# Substitutions in a minibinder against phosphoribosyl-dephospho-CoA transferase

The target is phosphoribosyl-dephospho-CoA transferase from *Pseudomonas fluorescens*. Its site consists mainly of strands and loops, with acidic, basic and nonpolar residues exposed. All structures and binding effects here are computed predictions, and experiments might show otherwise.

Target sequence: MSGCGPWLPHDLLWGMTPAQLPGDAPAWAHAVLEAGQPVVVRRALTAPGQVAVGLRGVSREQRYPALLDLQAVQRGVRPEQLCHVPPQGPWPALQALQHLRDELDAQEWIWGVSGSAGFELASGVAALHQHSDLDLILRTPELLPRARARELLALLDGAGCPVDMQLQVPGGALALREWAGPAARVLLKSASGARLVSDPWNPQEQAA

Starting minibinder, 72 residues: QRFEDLSEDELEILFRAYLRARRKGYPLDNPFIVFDGDDPFDFPFRGLPLGEIFGRNPYRNYRELREYLRRR

Co-folded model of the target and the binder:
Amino acid sequence: MSGCGPWLPHDLLWGMTPAQLPGDAPAWAHAVLEAGQPVVVRRALTAPGQVAVGLRGVSREQRYPALLDLQAVQRGVRPEQLCHVPPQGPWPALQALQHLRDELDAQEWIWGVSGSAGFELASGVAALHQHSDLDLILRTPELLPRARARELLALLDGAGCPVDMQLQVPGGALALREWAGPAARVLLKSASGARLVSDPWNPQEQAA
Amino acid sequence: QRFEDLSEDELEILFRAYLRARRKGYPLDNPFIVFDGDDPFDFPFRGLPLGEIFGRNPYRNYRELREYLRRR
């Protein structure tokens, strides 16, 4: 991915500089950008010509929301591009990824690696540890029947570490585990916020 | 936003965010962290002291807060 194309949540972007941070940004956020690390696209409403991003540091408390001018973007990597990057390290999340990869491909899911595993695979910056979950996304532009979601969840539960898959729908994202579960309404996360909805593919909250 | 002004739905959303943040090991009172873990979105209740609101007995405290909001 390059140029000025639309960026999606979970995309990793290079090109942000410390000068673009607001005055209240913590020192670790400056250090991350000085090291040339990527930022993560997040869901938020923005002005034209900008994309909402999150900076991540070494620890879980090091998260900082920011805005990035689209003209500053030098390179982007989408979660789908990370499915076959050779892993470095012994972490259970990477073993789970290797375990799941062929079956997800064989079932023809449009899937990607997000979170700490995606960050590490794309950037080479250490982000995983022994107790990390494996975070995945699934592109589901059309209704995924709950019965199919339950079958997919059962596959993921066999992976050897906790797997957190977020379904990407036109209006936002929702957890596969919620959709596969018994609740009548699930949490839909969008650029405008979070809502409880019965049908994430036909909600009232977001114009795509 | 004050928790006293929440709807029942907003309280449930906040509770689900709290449980996820706790499970993932995120700090519960950091105003910059509540992005629902590694699923980055602009969380509408950023800055609320989730650990203080739900405390040591989060399911009981959730139920009590829900009753309070329903009865007002």

Each design is made from, and compared with, the best so far, called the reference. Substitutions carry forward only when their design becomes the reference. Residues belong to the binder unless identified as the target's.

## 1. D38→F/P40→F

In the binder's loop, D38 forms salt bridges with target R56 and R63 but lies near target D135, while P40 grazes target R42 and R43. Predicted binding by the D38→F/P40→F variant resembles that of the reference. In a shifted pose, F38 lies against target V40, G54, L55, R56 and R63, and F40 makes a backbone hydrogen bond with target R43. The new packing may offset the lost salt bridges.

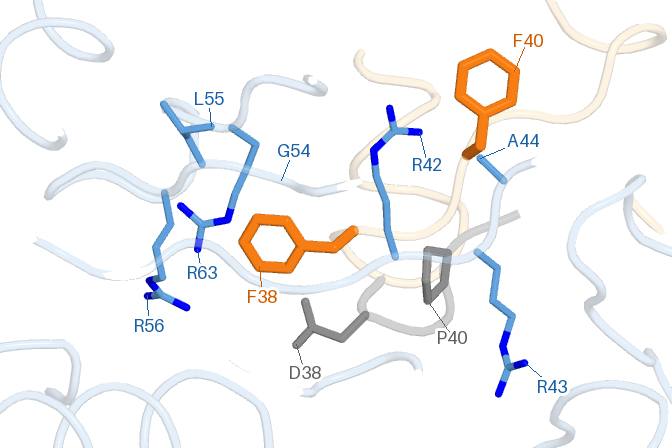
D38→F/P40→F near target R43, G54 and R63, with the old binder overlaid on the new pose, old side chains gray, new ones orange and target residues blue. Here and below, any dashes link polar atoms that lie close in one sampled model; the text follows the consensus of the predictions, so the two can differ.

## 2. Y26→W/P27→E/I33→M

Loop residues Y26, P27 and I33 touch target R60, E61 and R63, respectively. For Y26→W/P27→E/I33→M, the computed verdict is an equivalent binder. W26 keeps its partner, E27 brings a like charge to target E61, and M33 makes no lasting contact. The pose shifts, and a new salt bridge from D36 to target R56 may compensate.

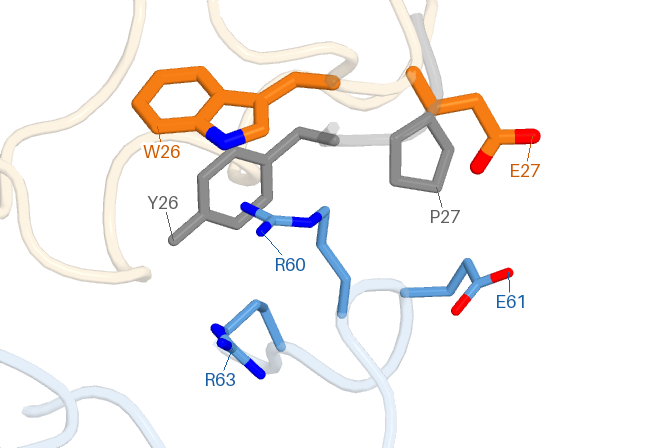
Y26→W/P27→E with target R60, E61 and R63.

## 3. F35→E/R46→M

Neither F35 nor R46, both loop residues, touches the target consistently. For F35→E/R46→M, the model predicts impaired binding. The pose shifts, leaving M46 without a partner and E35 near target D135 and D164. Repulsion between carboxylates is a plausible cause, although the substitutions are not tested separately.

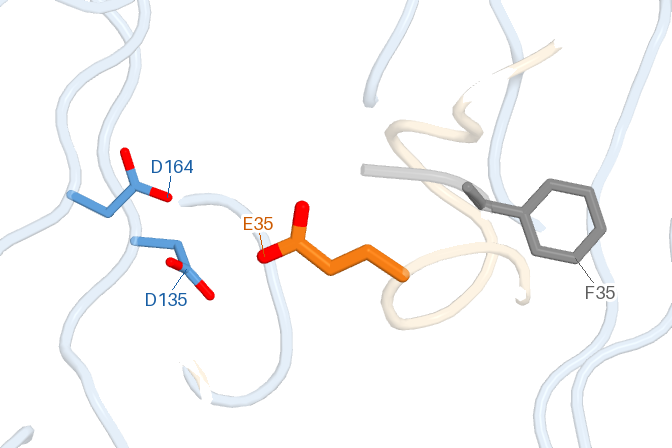
F35→E with target D135 and D164, the old binder overlaid on the new pose.

## 4. D9→Q/R20→H

In the first helix, D9 pairs with target R185 and touches target L196, while R20 pairs with target D164. With D9→Q/R20→H present, the binder's hold is expected to loosen. Both new residues only brush those partners, and in the shifted pose K24 also loses its bridge to target D164. Replacing complementary charges with largely neutral groups probably weakens the helix's attachment, though neither position alone can be blamed.

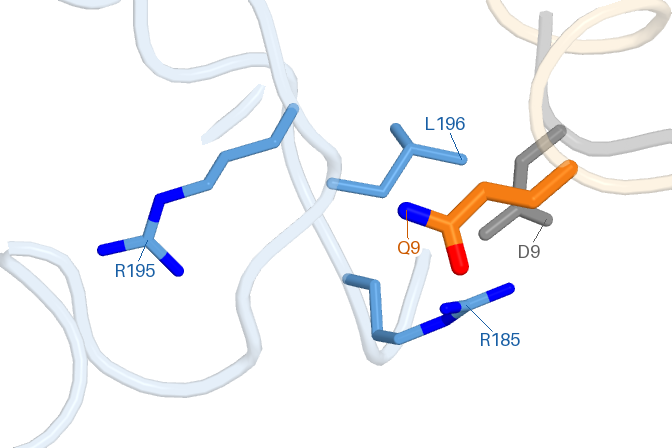
D9→Q with target R185, R195 and L196.

## 5. G37→P/P40→F

Loop residue G37 has no stable contact, and P40 only skims target R42 and R43. Given G37→P/P40→F, the binder is predicted to bind slightly better, and this design becomes the reference. P37 meets target R60 and R63, with a backbone hydrogen bond to the latter. F40 covers target V40, R42, G54, L55, R56 and R63, much the same patch that F38 occupies in design 1. Proline may stiffen the loop so that the ring can rest on the patch's nonpolar atoms, including the arginine stems.

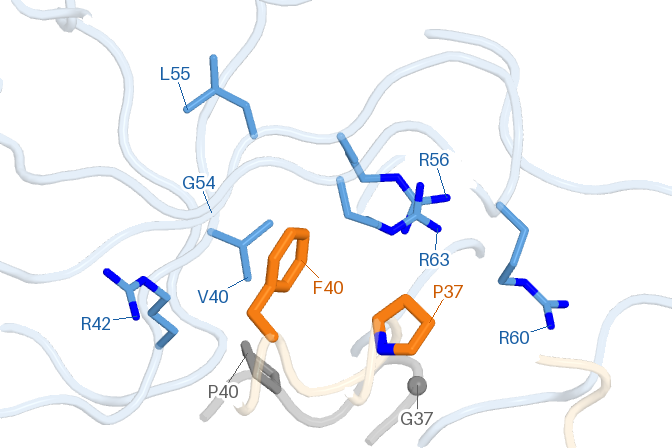
G37→P/P40→F with target V40, R42, G54, R60 and R63.

## 6. N30→T/F32→Y

Loop residues N30 and F32 lack persistent contacts in the reference. The binder bearing N30→T/F32→Y underperforms it in the model. T30 remains unengaged and Y32 reaches target P65, but E12 and R16 lose their bonds to target R185. These losses along the helix may outweigh the added packing.

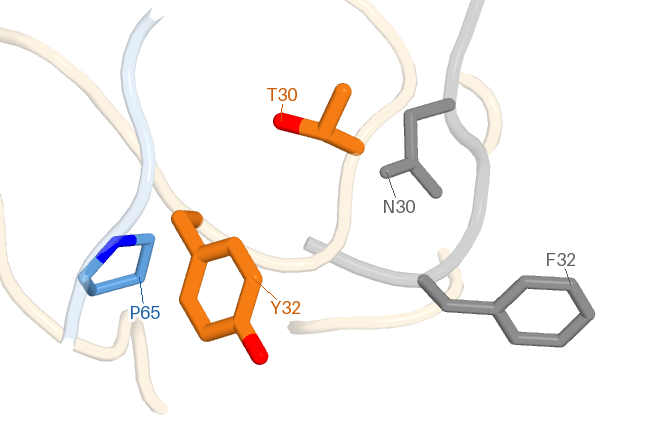
N30→T/F32→Y with target P65, the old binder overlaid on the new pose.

## 7. D9→Q/R16→W/F41→Q

Helix residues D9 and R16 bridge to target R185 and E178, respectively, and loop residue F41 rests on target K189, G193 and A194. Predicted binding by the D9→Q/R16→W/F41→Q variant trails far behind that of the reference. The binder cannot be placed reliably, so its new contacts are unknown. Removing charge pairs and aromatic packing together probably leaves too little to anchor it.

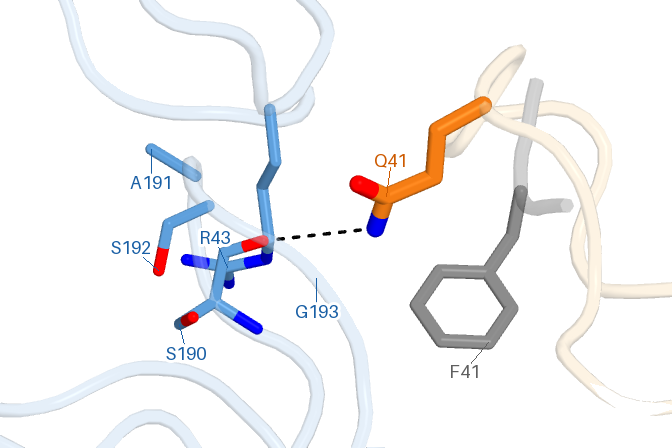
F41→Q with target R43, S190 and G193, the old binder overlaid on the new pose.

## 8. R20→Y/K24→R

On the helix, R20 pairs with target D164 but sits near target K189. K24 bridges to target D133, D135 and D164, and its backbone bonds to target R60. The predicted verdict on R20→Y/K24→R is an equivalent binder. Y20 hydrogen-bonds to target D164, and R24 retains the lysine's bonds, suggesting that this acidic cluster accepts either cation.

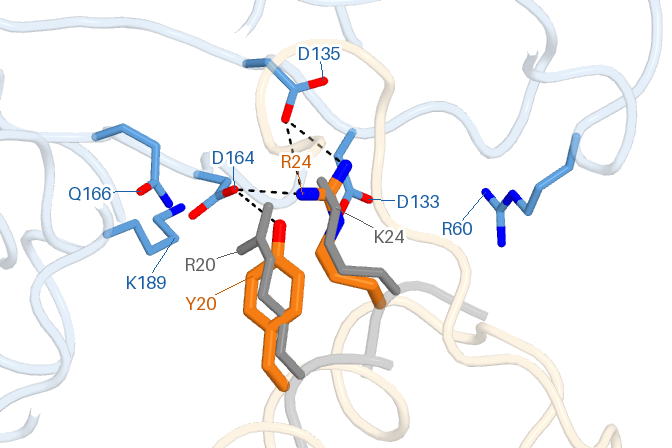
R20→Y/K24→R with target R60, D133, D135 and D164.

## 9. K24→R/F41→Y

K24 engages the target's acidic cluster, and F41 lies against target K189, G193 and A194. Model output for K24→R/F41→Y indicates slightly impaired binding. Y41 hydrogen-bonds to the backbone of target S190, G193 and A194. R24 keeps the salt bridges, but both it and Y26 lose contact with target R60, which may cost more than the hydroxyl adds.

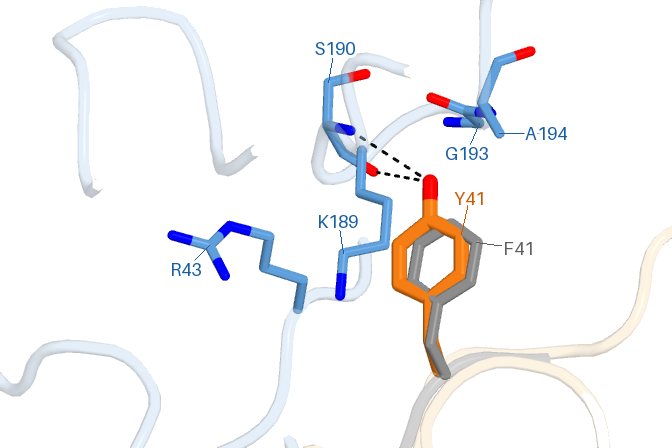
F41→Y with target K189, S190, G193 and A194.

## 10. A17→K/K24→R/P37→G

Helix residue A17 has no regular partner, K24 binds the target's acidic cluster, and P37 touches target R60 and R63. Provided A17→K/K24→R/P37→G is present, the modelled hold stays about the same. The pose shifts and G37 gives up the proline's contacts, while R24 keeps its salt bridges. K17 reaches target L187 and R23 pairs with target D133 and D164, possibly balancing the loss.

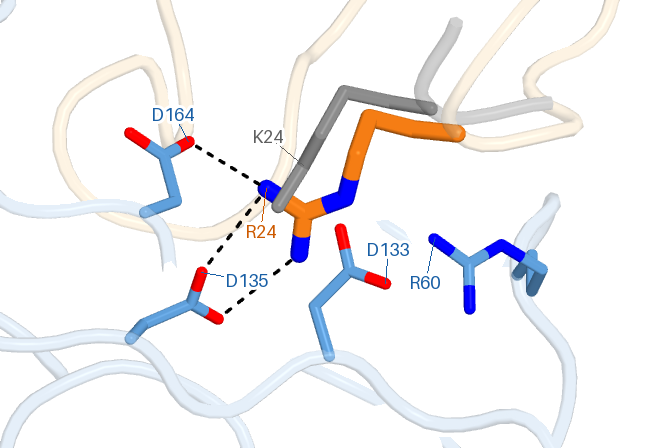
K24→R with target R60, D133, D135 and D164.

## 11. R16→K/F41→Y

R16 pairs with target E178, bonds to the backbone of target R185 and touches target L196; F41 contacts target K189, G193 and A194. If given R16→K/F41→Y, the binder is expected to bind slightly better, making this the new reference. K16 keeps the salt bridge and lies along target L187 and L196, while Y41 hydrogen-bonds to the backbone of target G193 and A194. Both seem chemically well matched, but Y41 also appears in design 9, so any benefit from it may depend on context.

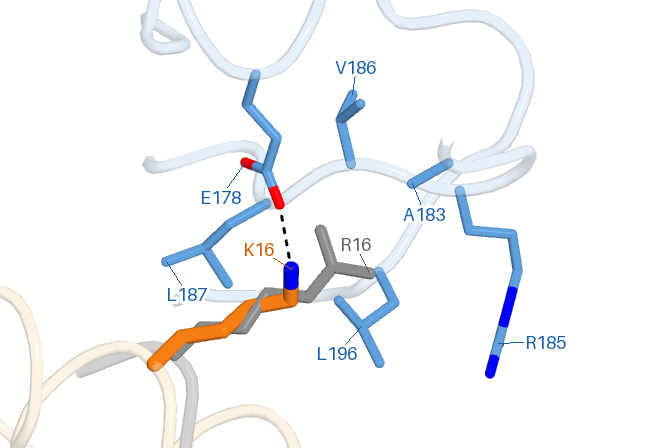
R16→K with target E178, R185, L187 and L196.

## 12. E10→Q/F32→Y

Neither helix residue E10 nor loop residue F32 maintains contact with the target. The binder bearing E10→Q/F32→Y is predicted to underperform the reference. Q10 and I13 now touch target A208, while Y32 finds no lasting partner. These contacts do not explain the decline.

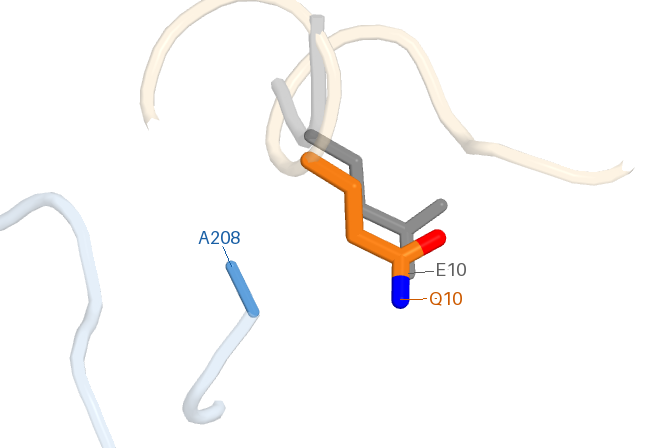
E10→Q with target A208.

## 13. G25→E/N30→D

In the loop, G25 grazes target R60 and N30 has no consistent contact. Computed binding by the G25→E/N30→D variant falls far below that of the reference. E25 pairs with target R60, and D30 pairs with target K189 and touches target H10, but the binder adopts a different pose. Glycine may permit a turn that glutamate disfavors, or the added charges may draw the loop out of place.

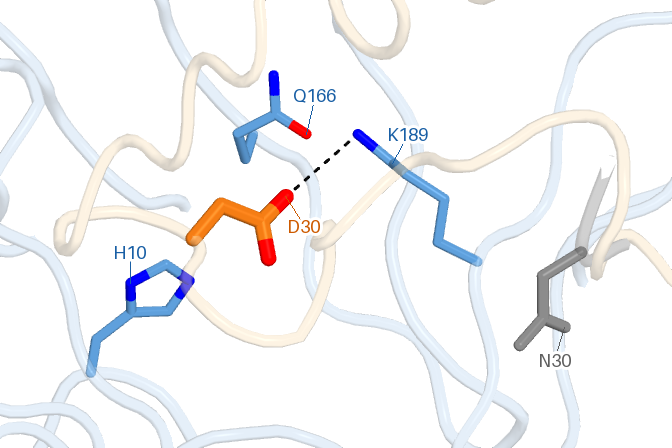
N30→D with target H10, Q166 and K189, the old binder overlaid on the new pose.

## 14. D38→Q/F40→Q

D38 sits near the like-charged target D135, and F40 covers target V40, R42, G54, L55 and R63. For D38→Q/F40→Q, the modelled verdict is an impaired binder. In a shifted pose, Q38 touches target D135, and Q40 meets target H10, V40, R42 and R43 but leaves target G54, L55 and R63. Losing the ring's packing probably outweighs any relief of repulsion.

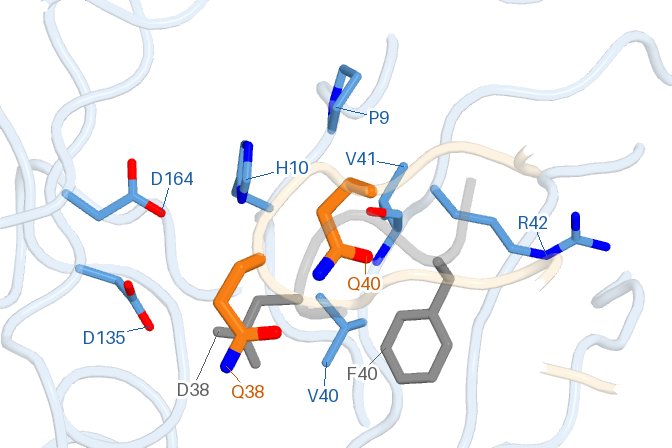
D38→Q/F40→Q with target H10, V40, R42 and D135.

## 15. R20→Y/F32→Y/D38→Y

R20 pairs with target D164, F32 has no settled partner, and D38 neighbors target D135. For R20→Y/F32→Y/D38→Y, the model predicts essentially unaltered binding. As the pose shifts, Y20 only brushes target D164, Y32 meets target P65, and Y38 covers target V40, R42, G54 and R63. As in design 1, a variant with a ring at position 38 gains nothing overall, perhaps because positions 38 and 40 compete for one patch.

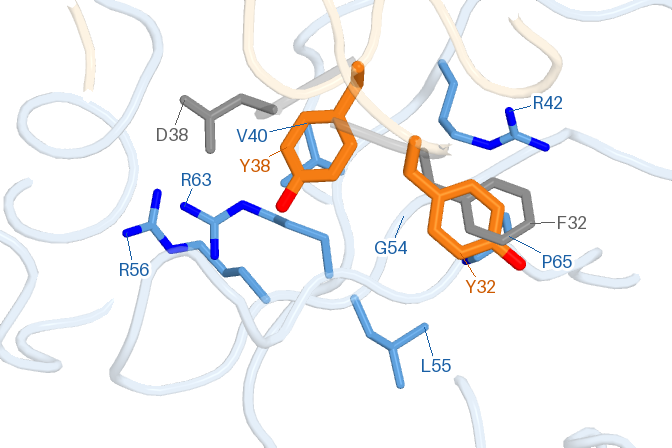
F32→Y/D38→Y with target V40, R42, R63 and P65, the old binder overlaid on the new pose.

## 16. E10→Q/F32→Y/D42→P

E10, F32 and loop residue D42 all lack sustained target contacts. With E10→Q/F32→Y/D42→P present, the predicted hold tightens slightly, and this design becomes the reference. Q10 is unengaged, Y32 touches target P65, and P42 merely skims target R42. Design 12 differs only in lacking D42→P and fares worse, so the proline earns the credit in this background. It may act by shaping the loop, since F35 now reaches target K189 and P37 reaches target G115 and D135.

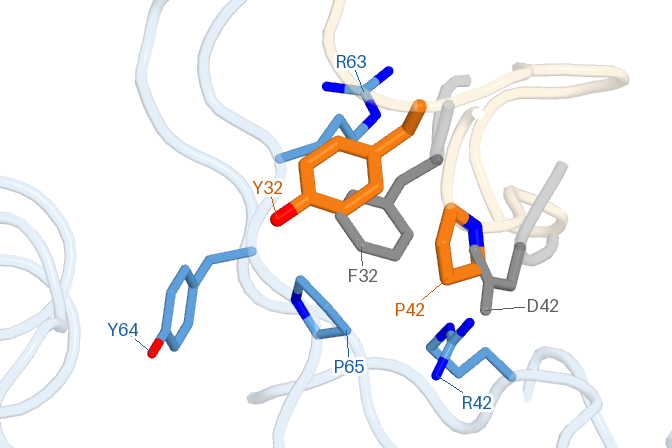
F32→Y/D42→P with target R42, R63 and P65.

## 17. R20→Y/F43→S

R20 bridges to target D164, while loop residue F43 makes no regular contact. Given R20→Y/F43→S, the binder is predicted to bind better, and both substitutions are kept. Neither new residue contacts the target steadily, but D36 gains a hydrogen bond to target H10 and D39 to the backbone of target R43. The effect may therefore be indirect. R20→Y accompanies no gain in designs 8 and 15, which hints at a role for S43 without isolating it.

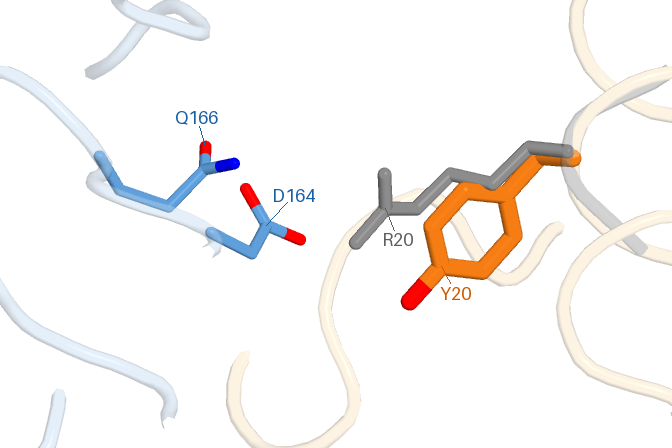
R20→Y with target D164 and Q166.

## What the target asks of a binder

Design 17 is the best overall, carrying E10→Q/R16→K/R20→Y/F32→Y/G37→P/P40→F/F41→Y/D42→P/F43→S. It is predicted to bind far better than the starting design, with moderate confidence in its interface.

Final sequence: QRFEDLSEDQLEILFKAYLYARRKGYPLDNPYIVFDPDDFYPSPFRGLPLGEIFGRNPYRNYRELREYLRRR

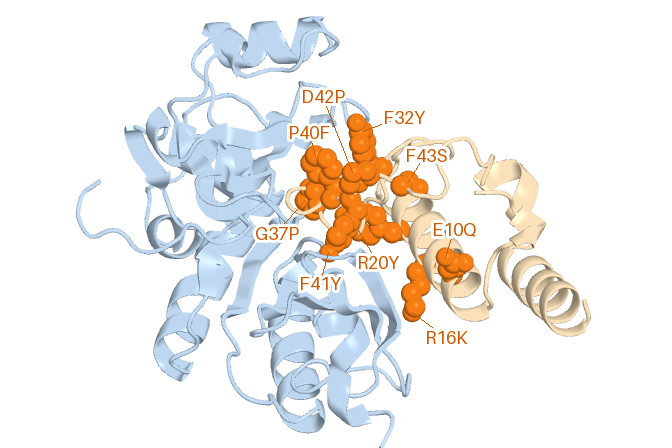
The final complex, with the target pale blue, the binder pale orange and side chains that differ from the start as orange spheres.

Along the helix, the predictions favor complementary charges: an acid at position 9 for target R185, a cation at 16 for target E178, and one at 24 for target D133 and D135, supported by R23. Arginine shows no advantage over lysine at 24, and the salt bridge at 20 appears dispensable. A nonpolar residue at 13 covers target L187 and L196.

In the loop, they favor an aromatic ring at 40 against target R42, G54 and R63, and a tyrosine at 41 that can hydrogen-bond to target backbone. Acids at 36 and 39 pair with target K189 and R43, respectively. Prolines at 37 and 42, and perhaps serine at 43, seem to help position these contacts.

The predictions disfavor variants that strip several of these anchors at once, put glutamine at 40, bring an acid at 35 toward the target's aspartates, or add acids at 25 and 30 together. Because every design changes several residues, these preferences are firmer for combinations than for single positions.